# A nanobody against a Flavobacterium helix-turn-helix protein

How does a binder grip a helical surface where leucines and aromatic rings lie among lysines and acidic side chains? It must cover the nonpolar patches without stranding the charges beside them. The target here is an HTH cro/C1-type domain-containing protein from Flavobacterium, and the binder is a nanobody.

Target sequence: MEKSKEELDKEILLVAEKIKALRVKAGYTSYETFAFTNDINRVQYYRIEKGQNITLKTLIKVLKIHNLTLEEFFKDLQSY

Starting nanobody: QVQLVESGGGLVQAGGSLRLSCAASGSDISIVLAGWYRQAPGKQREVVATSIGDRGTSYADSVKGRFTISRDNDKNTVDLQMNNLKPEDTADYYCRALLFSEDTRFSSYWGQGTQVTVSS

In silico complex, binder last:
Amino acid sequence: MEKSKEELDKEILLVAEKIKALRVKAGYTSYETFAFTNDINRVQYYRIEKGQNITLKTLIKVLKIHNLTLEEFFKDLQSY
Amino acid sequence: QVQLVESGGGLVQAGGSLRLSCAASGSDISIVLAGWYRQAPGKQREVVATSIGDRGTSYADSVKGRFTISRDNDKNTVDLQMNNLKPEDTADYYCRALLFSEDTRFSSYWGQGTQVTVSS
Repeated sequence: MEKSKEELDKEILLVAEKIKALRVKAGYTSYETFAFTNDINRVQYYRIEKGQNITLKTLIKVLKIHNLTLEEFFKDLQSY
Repeated sequence: QVQLVESGGGLVQAGGSLRLSCAASGSDISIVLAGWYRQAPGKQREVVATSIGDRGTSYADSVKGRFTISRDNDKNTVDLQMNNLKPEDTADYYCRALLFSEDTRFSSYWGQGTQVTVSS
């Protein structure tokens, strides 16, 4: 087990969990319905929620759907 | 207003068990990331266990196999089951959580702490 790789993977998984939380709170129980409704490729969106490493451009696009800035999304960047 | 409230601390004999619970108060909130921390007298606060949604858990080496973190999404609680307790587990235990709500969006909170004392 590599500590630094595991810590990086953990942070990426946290981003994915936060994105999922935004979708669920917006009333979508299905990632397919969310992706369809917001004109996001379904496979791309699935990978985002599964913790694929994504570009900043992709993250910003998803956050705009939820009316969030990068600052708001990351305001609690403390170690867990 | 959002609060984290710990419960379940107390005095227990070595070898015993305790279950700590951390309840997130407030309407329409989700626990995104939660953890239990502890601080013994004269020592730095250390992470004991963490949970990211349903994706995974991690534990300090000193508690692996003895402590289990679990979540109840319906009750918005995060529990720490502590088995085979040792005197060195004596500490103040703190819940920390990253929560999501429509009012505050993503916000992180600490609980007030609950004392665990393990007597030999």

Every structure is a computed model, and every verdict on binding is a prediction drawn from it, with nothing measured. Numbering is sequential along each chain, without antibody conventions. Each variant mutates the nanobody and is compared with the reference, the best design so far, which changes only when a variant surpasses it.

1. The Leu33→Val, Phe100→His variant is predicted to engage the target less strongly than the reference. In the reference, Leu33 of CDR1 rests on target Leu14 and Tyr80, and Phe100 of CDR3 on target Leu22 and Lys25. Valine is shorter and histidine more polar, so either may weaken nonpolar contact, but the variant has no reliable pose to show this.

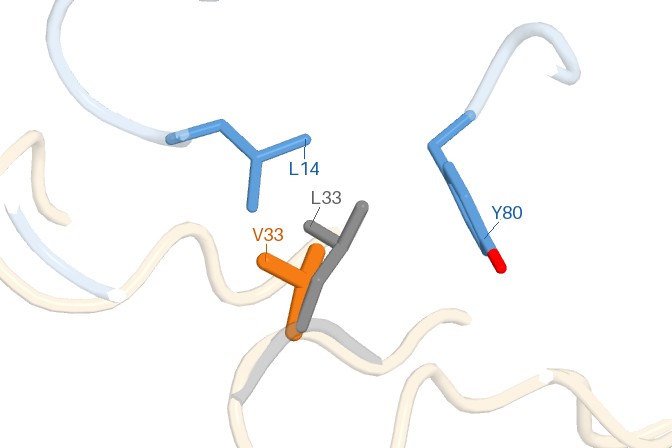
Leu33→Val overlaid on the reference pose by target Leu14 and Tyr80, with the old side chain gray, the new one orange and target residues blue. Here and below, any dashes link polar atoms that lie close in one sampled model; the text goes by what most predictions agree on, which may be fewer bonds.

2. Under Leu33→Ala and Arg96→Tyr, predicted affinity moves downward. Arg96 of CDR3 hydrogen-bonds to target Gln78 and the Ser79 backbone and lies against Tyr80. Tyrosine probably cannot reproduce those bonds, while alanine offers little to target Leu14 and Tyr80. The new contacts are uncertain.

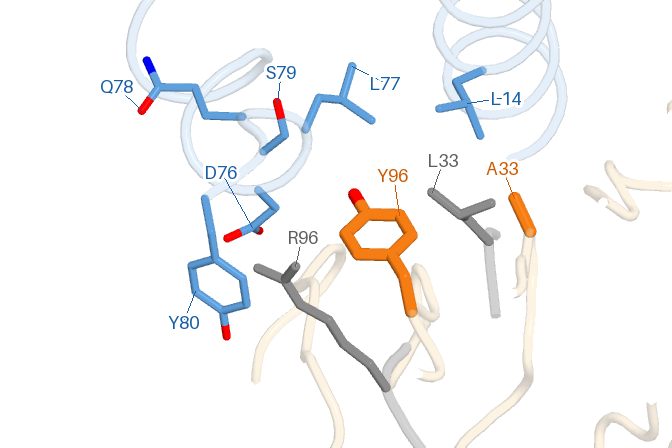
Arg96→Tyr and Leu33→Ala with target Leu14, Gln78, Ser79 and Tyr80.

3. For Val32→Ile with Arg55→Gly, the prediction is a setback. Val32 sits on target Glu17 and Lys18. Arg55 of CDR2 lies along target Leu13 and Ala16, forms a salt bridge with Glu17 and bonds to the Glu49 backbone. No dependable pose emerges; losing the arginine side chain is a plausible cause, though the bulkier isoleucine may contribute.

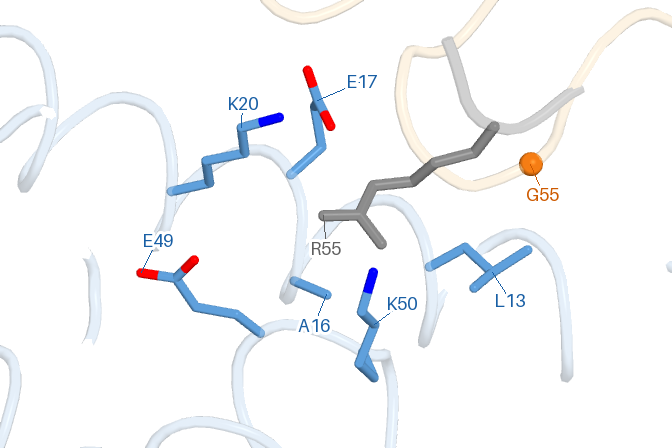
Arg55→Gly overlaid on the reference pose near target Leu13, Ala16, Glu17 and Glu49.

4. The expectation is that Ile29→Gln, Leu33→Tyr and Thr50→Gln together weaken binding. Ile29 only grazes target Lys25, whereas Thr50 hydrogen-bonds to target Lys10. Glutamine could misplace that bond, and tyrosine brings a hydroxyl toward the patch at target Leu14 and Tyr80. The model cannot place this variant with confidence.

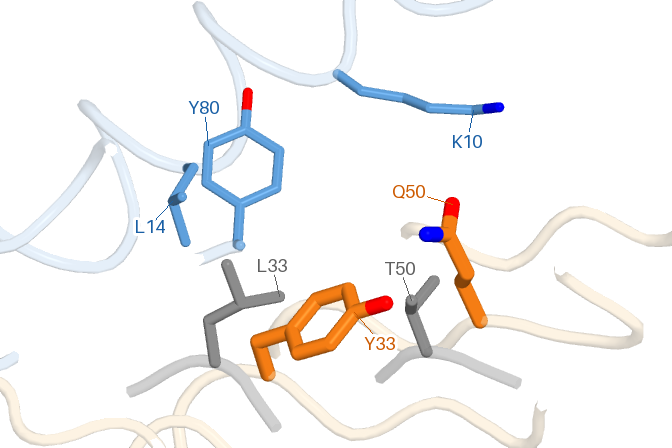
Leu33→Tyr and Thr50→Gln with target Lys10, Leu14 and Tyr80.

5. With Ser107→Arg and Ser108→Phe, predicted binding deteriorates. Both CDR3 serines make backbone hydrogen bonds to target Asp76, and Ser108 also bonds to target Tyr80. The variant's geometry is unresolved, but large side chains could push this closely fitted stretch away.

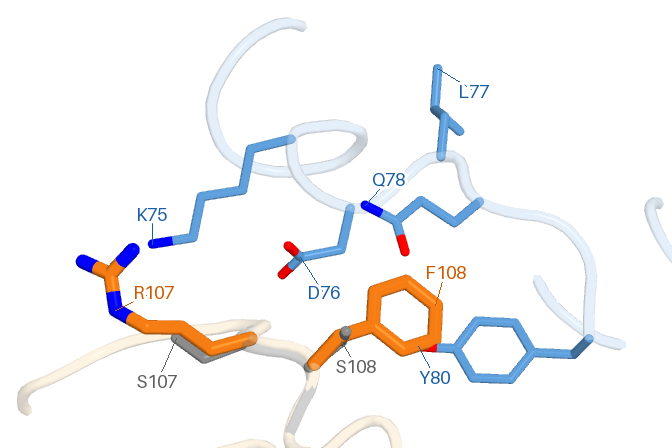
Ser108→Phe and Ser107→Arg overlaid on the reference pose near target Asp76 and Tyr80.

6. The Ile52→Thr, Phe106→Trp variant is modelled as engaging the target less strongly than the reference, and lacks a trustworthy pose. Ile52 covers target Lys10, Leu13 and Glu17; Phe106 nestles among target Lys18, Leu22 and Phe73. Threonine supplies less hydrocarbon, and tryptophan may be too broad for its niche.

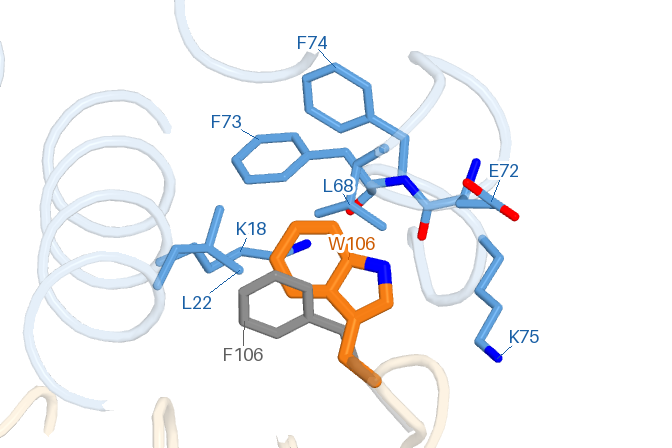
Phe106→Trp overlaid on the reference pose among target Lys18, Leu22 and Phe73.

7. Under Asp28→Asn and Ser58→Gly, computed affinity falls. Asp28 holds target Lys25 by a salt bridge and a backbone hydrogen bond, while Ser58 just brushes target Lys10. Asparagine keeps the shape but loses the charge, a likely cost, although neither a firm pose nor a single mutant confirms it.

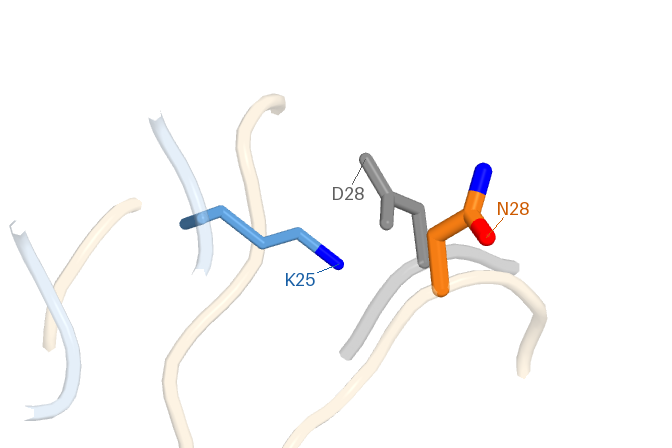
Asp28→Asn beside target Lys25.

8. Ser30→Gly with Ser108→Ile amounts to a predicted setback, again with no credible pose. Ser30 hardly meets target Lys25. Isoleucine, like phenylalanine earlier, deprives position 108 of its hydroxyl and adds bulk beside target Asp76 and Tyr80, which suggests that a small residue suits it.

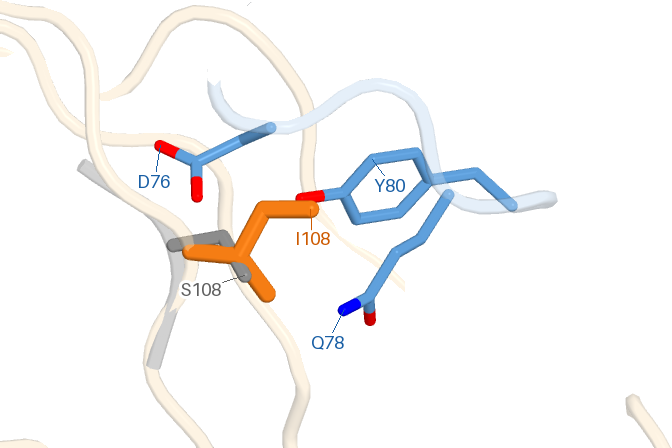
Ser108→Ile overlaid on the reference pose near target Asp76 and Tyr80.

9. The expectation is that Leu33→Phe with Phe100→Leu strengthens binding. Phe33 keeps the contact with target Tyr80 but gives up Leu14, which nanobody Ile52 now reaches. Leu100 retains target Leu22 and Lys25 and adds Ala21, perhaps because a branched chain fits the helix better than a flat ring. Nanobody Arg55 trades packing on target Ala16 and Glu17 for a backbone bond to Lys50, close to that residue's like charge, and nanobody Arg105 leaves target Leu68. The two mutations share the credit and enter the reference.

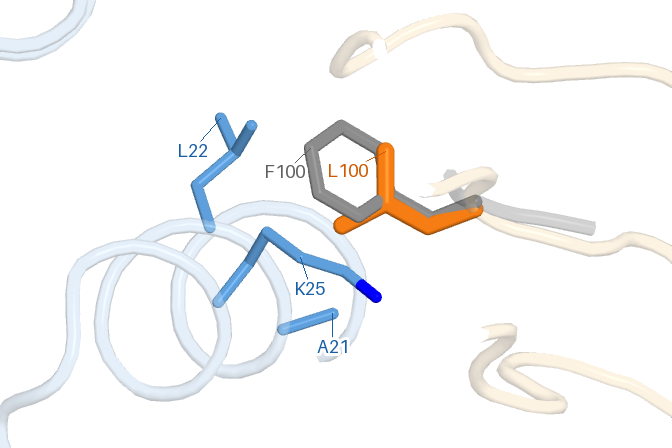
Phe100→Leu against target Ala21, Leu22 and Lys25.

10. With Leu98→Glu and Ser107→Ala, predicted binding deteriorates sharply. Leu98 of CDR3 lies against target Lys18 and Tyr80, and Ser107 now scarcely touches target Asp76. Glutamate could pair with the lysine, but burying a charge demands precise geometry, and this variant finds no convincing pose. The contacts leave the size of the loss unexplained.

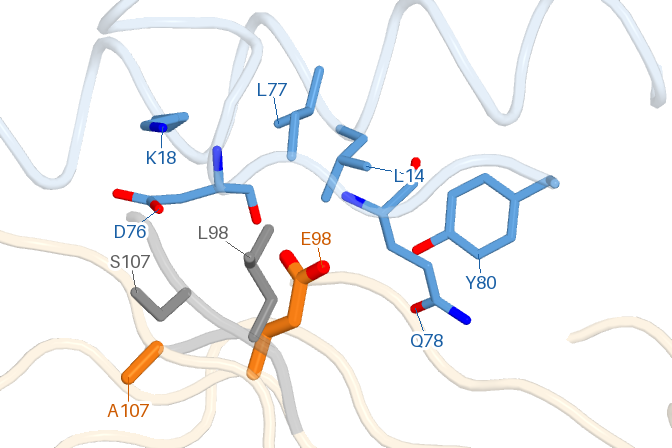
Leu98→Glu and Ser107→Ala with target Lys18, Asp76 and Tyr80.

11. The Phe33→Leu, Leu100→Lys variant is predicted to engage the target far less strongly than the reference. Position 33 loses its ring beside target Tyr80, returning to a residue the starting design accommodates. Suspicion therefore leans toward Lys100, which would bring positive charge to target Ala21, Leu22 and Lys25, though its placement is unknown.

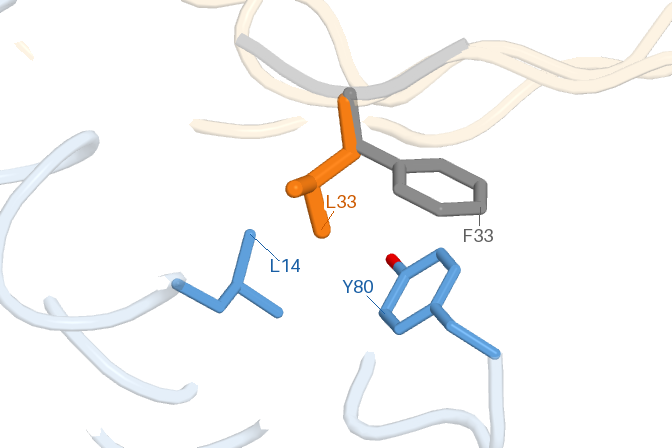
Phe33→Leu overlaid on the reference pose by target Leu14 and Tyr80.

12. Under Asp54→Glu and Arg55→Gln, modelled affinity drops steeply and the pose becomes uncertain. Asp54 is only marginally in contact with target Lys20. Arg55 pairs with target Glu17 and bonds to the Glu49 and Lys50 backbones, a network that a shorter, neutral glutamine is unlikely to sustain.

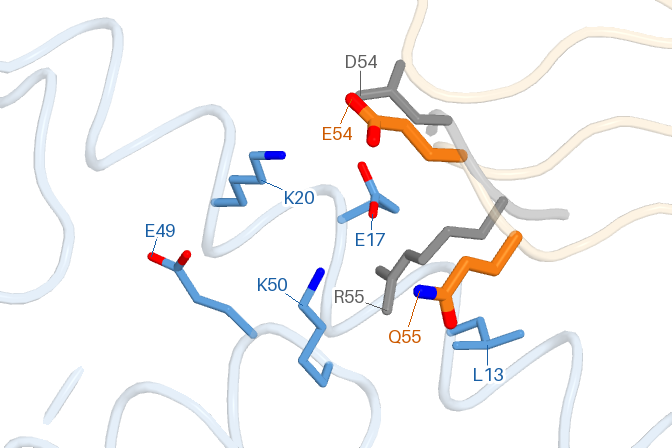
Arg55→Gln and Asp54→Glu with target Glu17, Lys20, Glu49 and Lys50.

13. For Arg55→His with Phe106→Leu, the computed result is a setback, without a settled pose. Histidine lacks arginine's reach and dependable charge toward target Glu17, and leucine may underfill the space among target Lys18, Leu22 and Phe73. Either could be responsible.

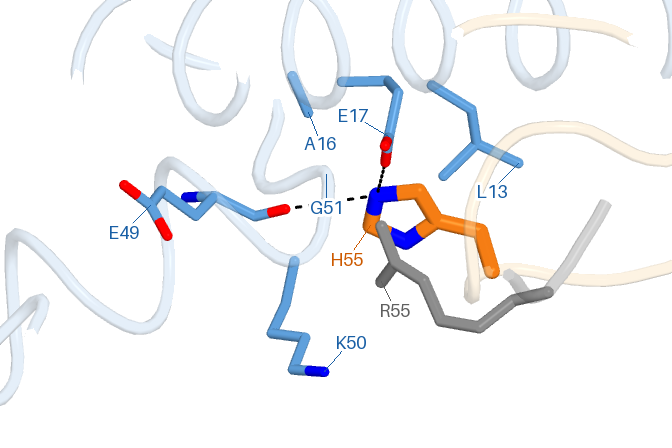
Arg55→His near target Glu17, Glu49 and Lys50.

14. The expectation is that Arg96→Gly with Arg105→Gly greatly weakens binding. Arg96 bonds to the target Ser79 backbone and leans on Tyr80, while Arg105 sits near the like charge of target Lys75. Any relief of repulsion is presumably outweighed by lost contacts or a looser CDR3; no reliable pose distinguishes these.

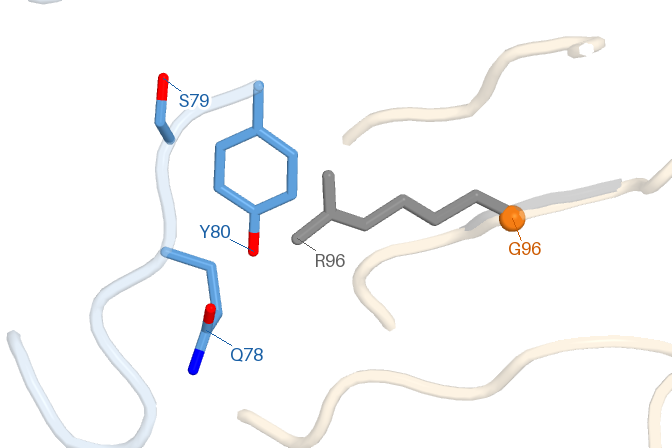
Arg96→Gly overlaid on the reference pose by target Gln78, Ser79 and Tyr80.

15. With Gly53→His and Arg105→Trp, predicted binding deteriorates severely, leaving no assured pose. Gly53 lies at the fringe of target Glu17, and Arg105 has only its unfavorable neighbor, target Lys75. Such sparse contacts do not explain the loss, though the new rings may crowd the interface or distort their loops.

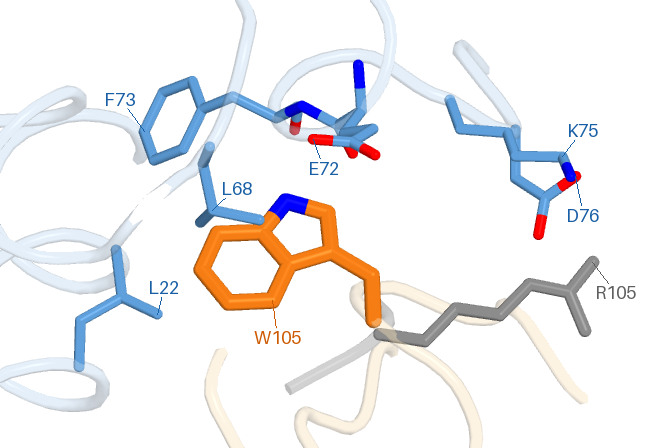
Arg105→Trp overlaid on the reference pose near target Leu68, Glu72 and Lys75.

16. The Leu98→Glu, Thr104→Gly, Ser107→Ala variant is predicted to engage the target far more strongly than the reference. Glu98 still lies against target Lys18, now forming a salt bridge with it and a hydrogen bond to Tyr80. Gly104 and Ala107, like their predecessors, make only glancing contact. Nanobody Arg55 leaves target Lys50 and settles back on Ala16 and Glu17, and nanobody Arg105 regains target Leu68. Since variant 10 differs only in retaining Thr104, the glycine is decisive in this combination, perhaps by letting CDR3 bend to seat the glutamate. All three mutations are carried forward.

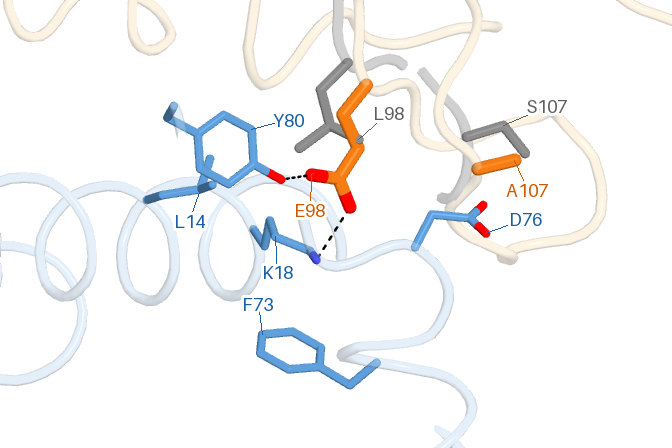
Leu98→Glu and Ser107→Ala with target Lys18, Asp76 and Tyr80.

17. Under Ser30→Ile and Ser58→Thr, predicted affinity moves upward. Where Ser30 merely skims target Lys25, Ile30 spreads across Ala21, Val24 and Lys25. Thr58 packs against target Lys10 in place of the hydrogen bond that Ser58 makes in the reference, and nanobody Arg105 slips off target Leu68. The added nonpolar cover is a plausible source of the gain, though the mutations are not separated. Both are kept.

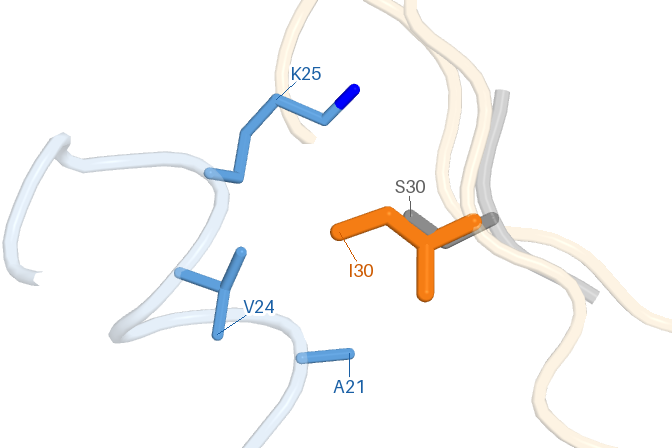
Ser30→Ile against target Ala21, Val24 and Lys25.

Variant 17 is the best design overall, with a confidently modelled interface and predicted binding far above the start. It carries Ile30, Phe33, Thr58, Glu98, Leu100, Gly104 and Ala107.

Final nanobody: QVQLVESGGGLVQAGGSLRLSCAASGSDIIIVFAGWYRQAPGKQREVVATSIGDRGTTYADSVKGRFTISRDNDKNTVDLQMNNLKPEDTADYYCRAELLSEDGRFASYWGQGTQVTVSS

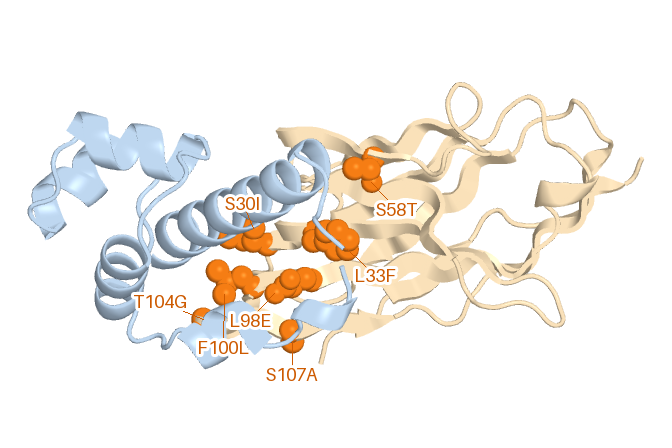
The final complex, with the target pale blue, the nanobody pale orange and side chains that differ from the start as orange spheres.

On this target, the predictions favor fitted nonpolar side chains flanked by complementary charges. Nanobody Ile30 and Leu100 cover the helix face from target Ala21 to Lys25, and nanobody Ile52 covers target Lys10, Leu14 and Glu17. Phenylalanine suits position 33, against target Tyr80, and position 106, among target Lys18, Leu22 and Phe73.

The favored salt bridges join nanobody Asp28 to target Lys25, nanobody Arg55 to target Glu17 and, in the final model, nanobody Arg105 to target Glu72. Nanobody Glu98 pairs with target Lys18, but is favored only with Gly104 present. Nanobody Arg96 and Ser108 secure the target's tail at Ser79 and Asp76.

The predictions disfavor replacing those arginines, neutralizing Asp28, enlarging Ser108, or putting a polar or positive side chain at position 100. Because every variant combines mutations, these cautions remain inferences about the individual positions.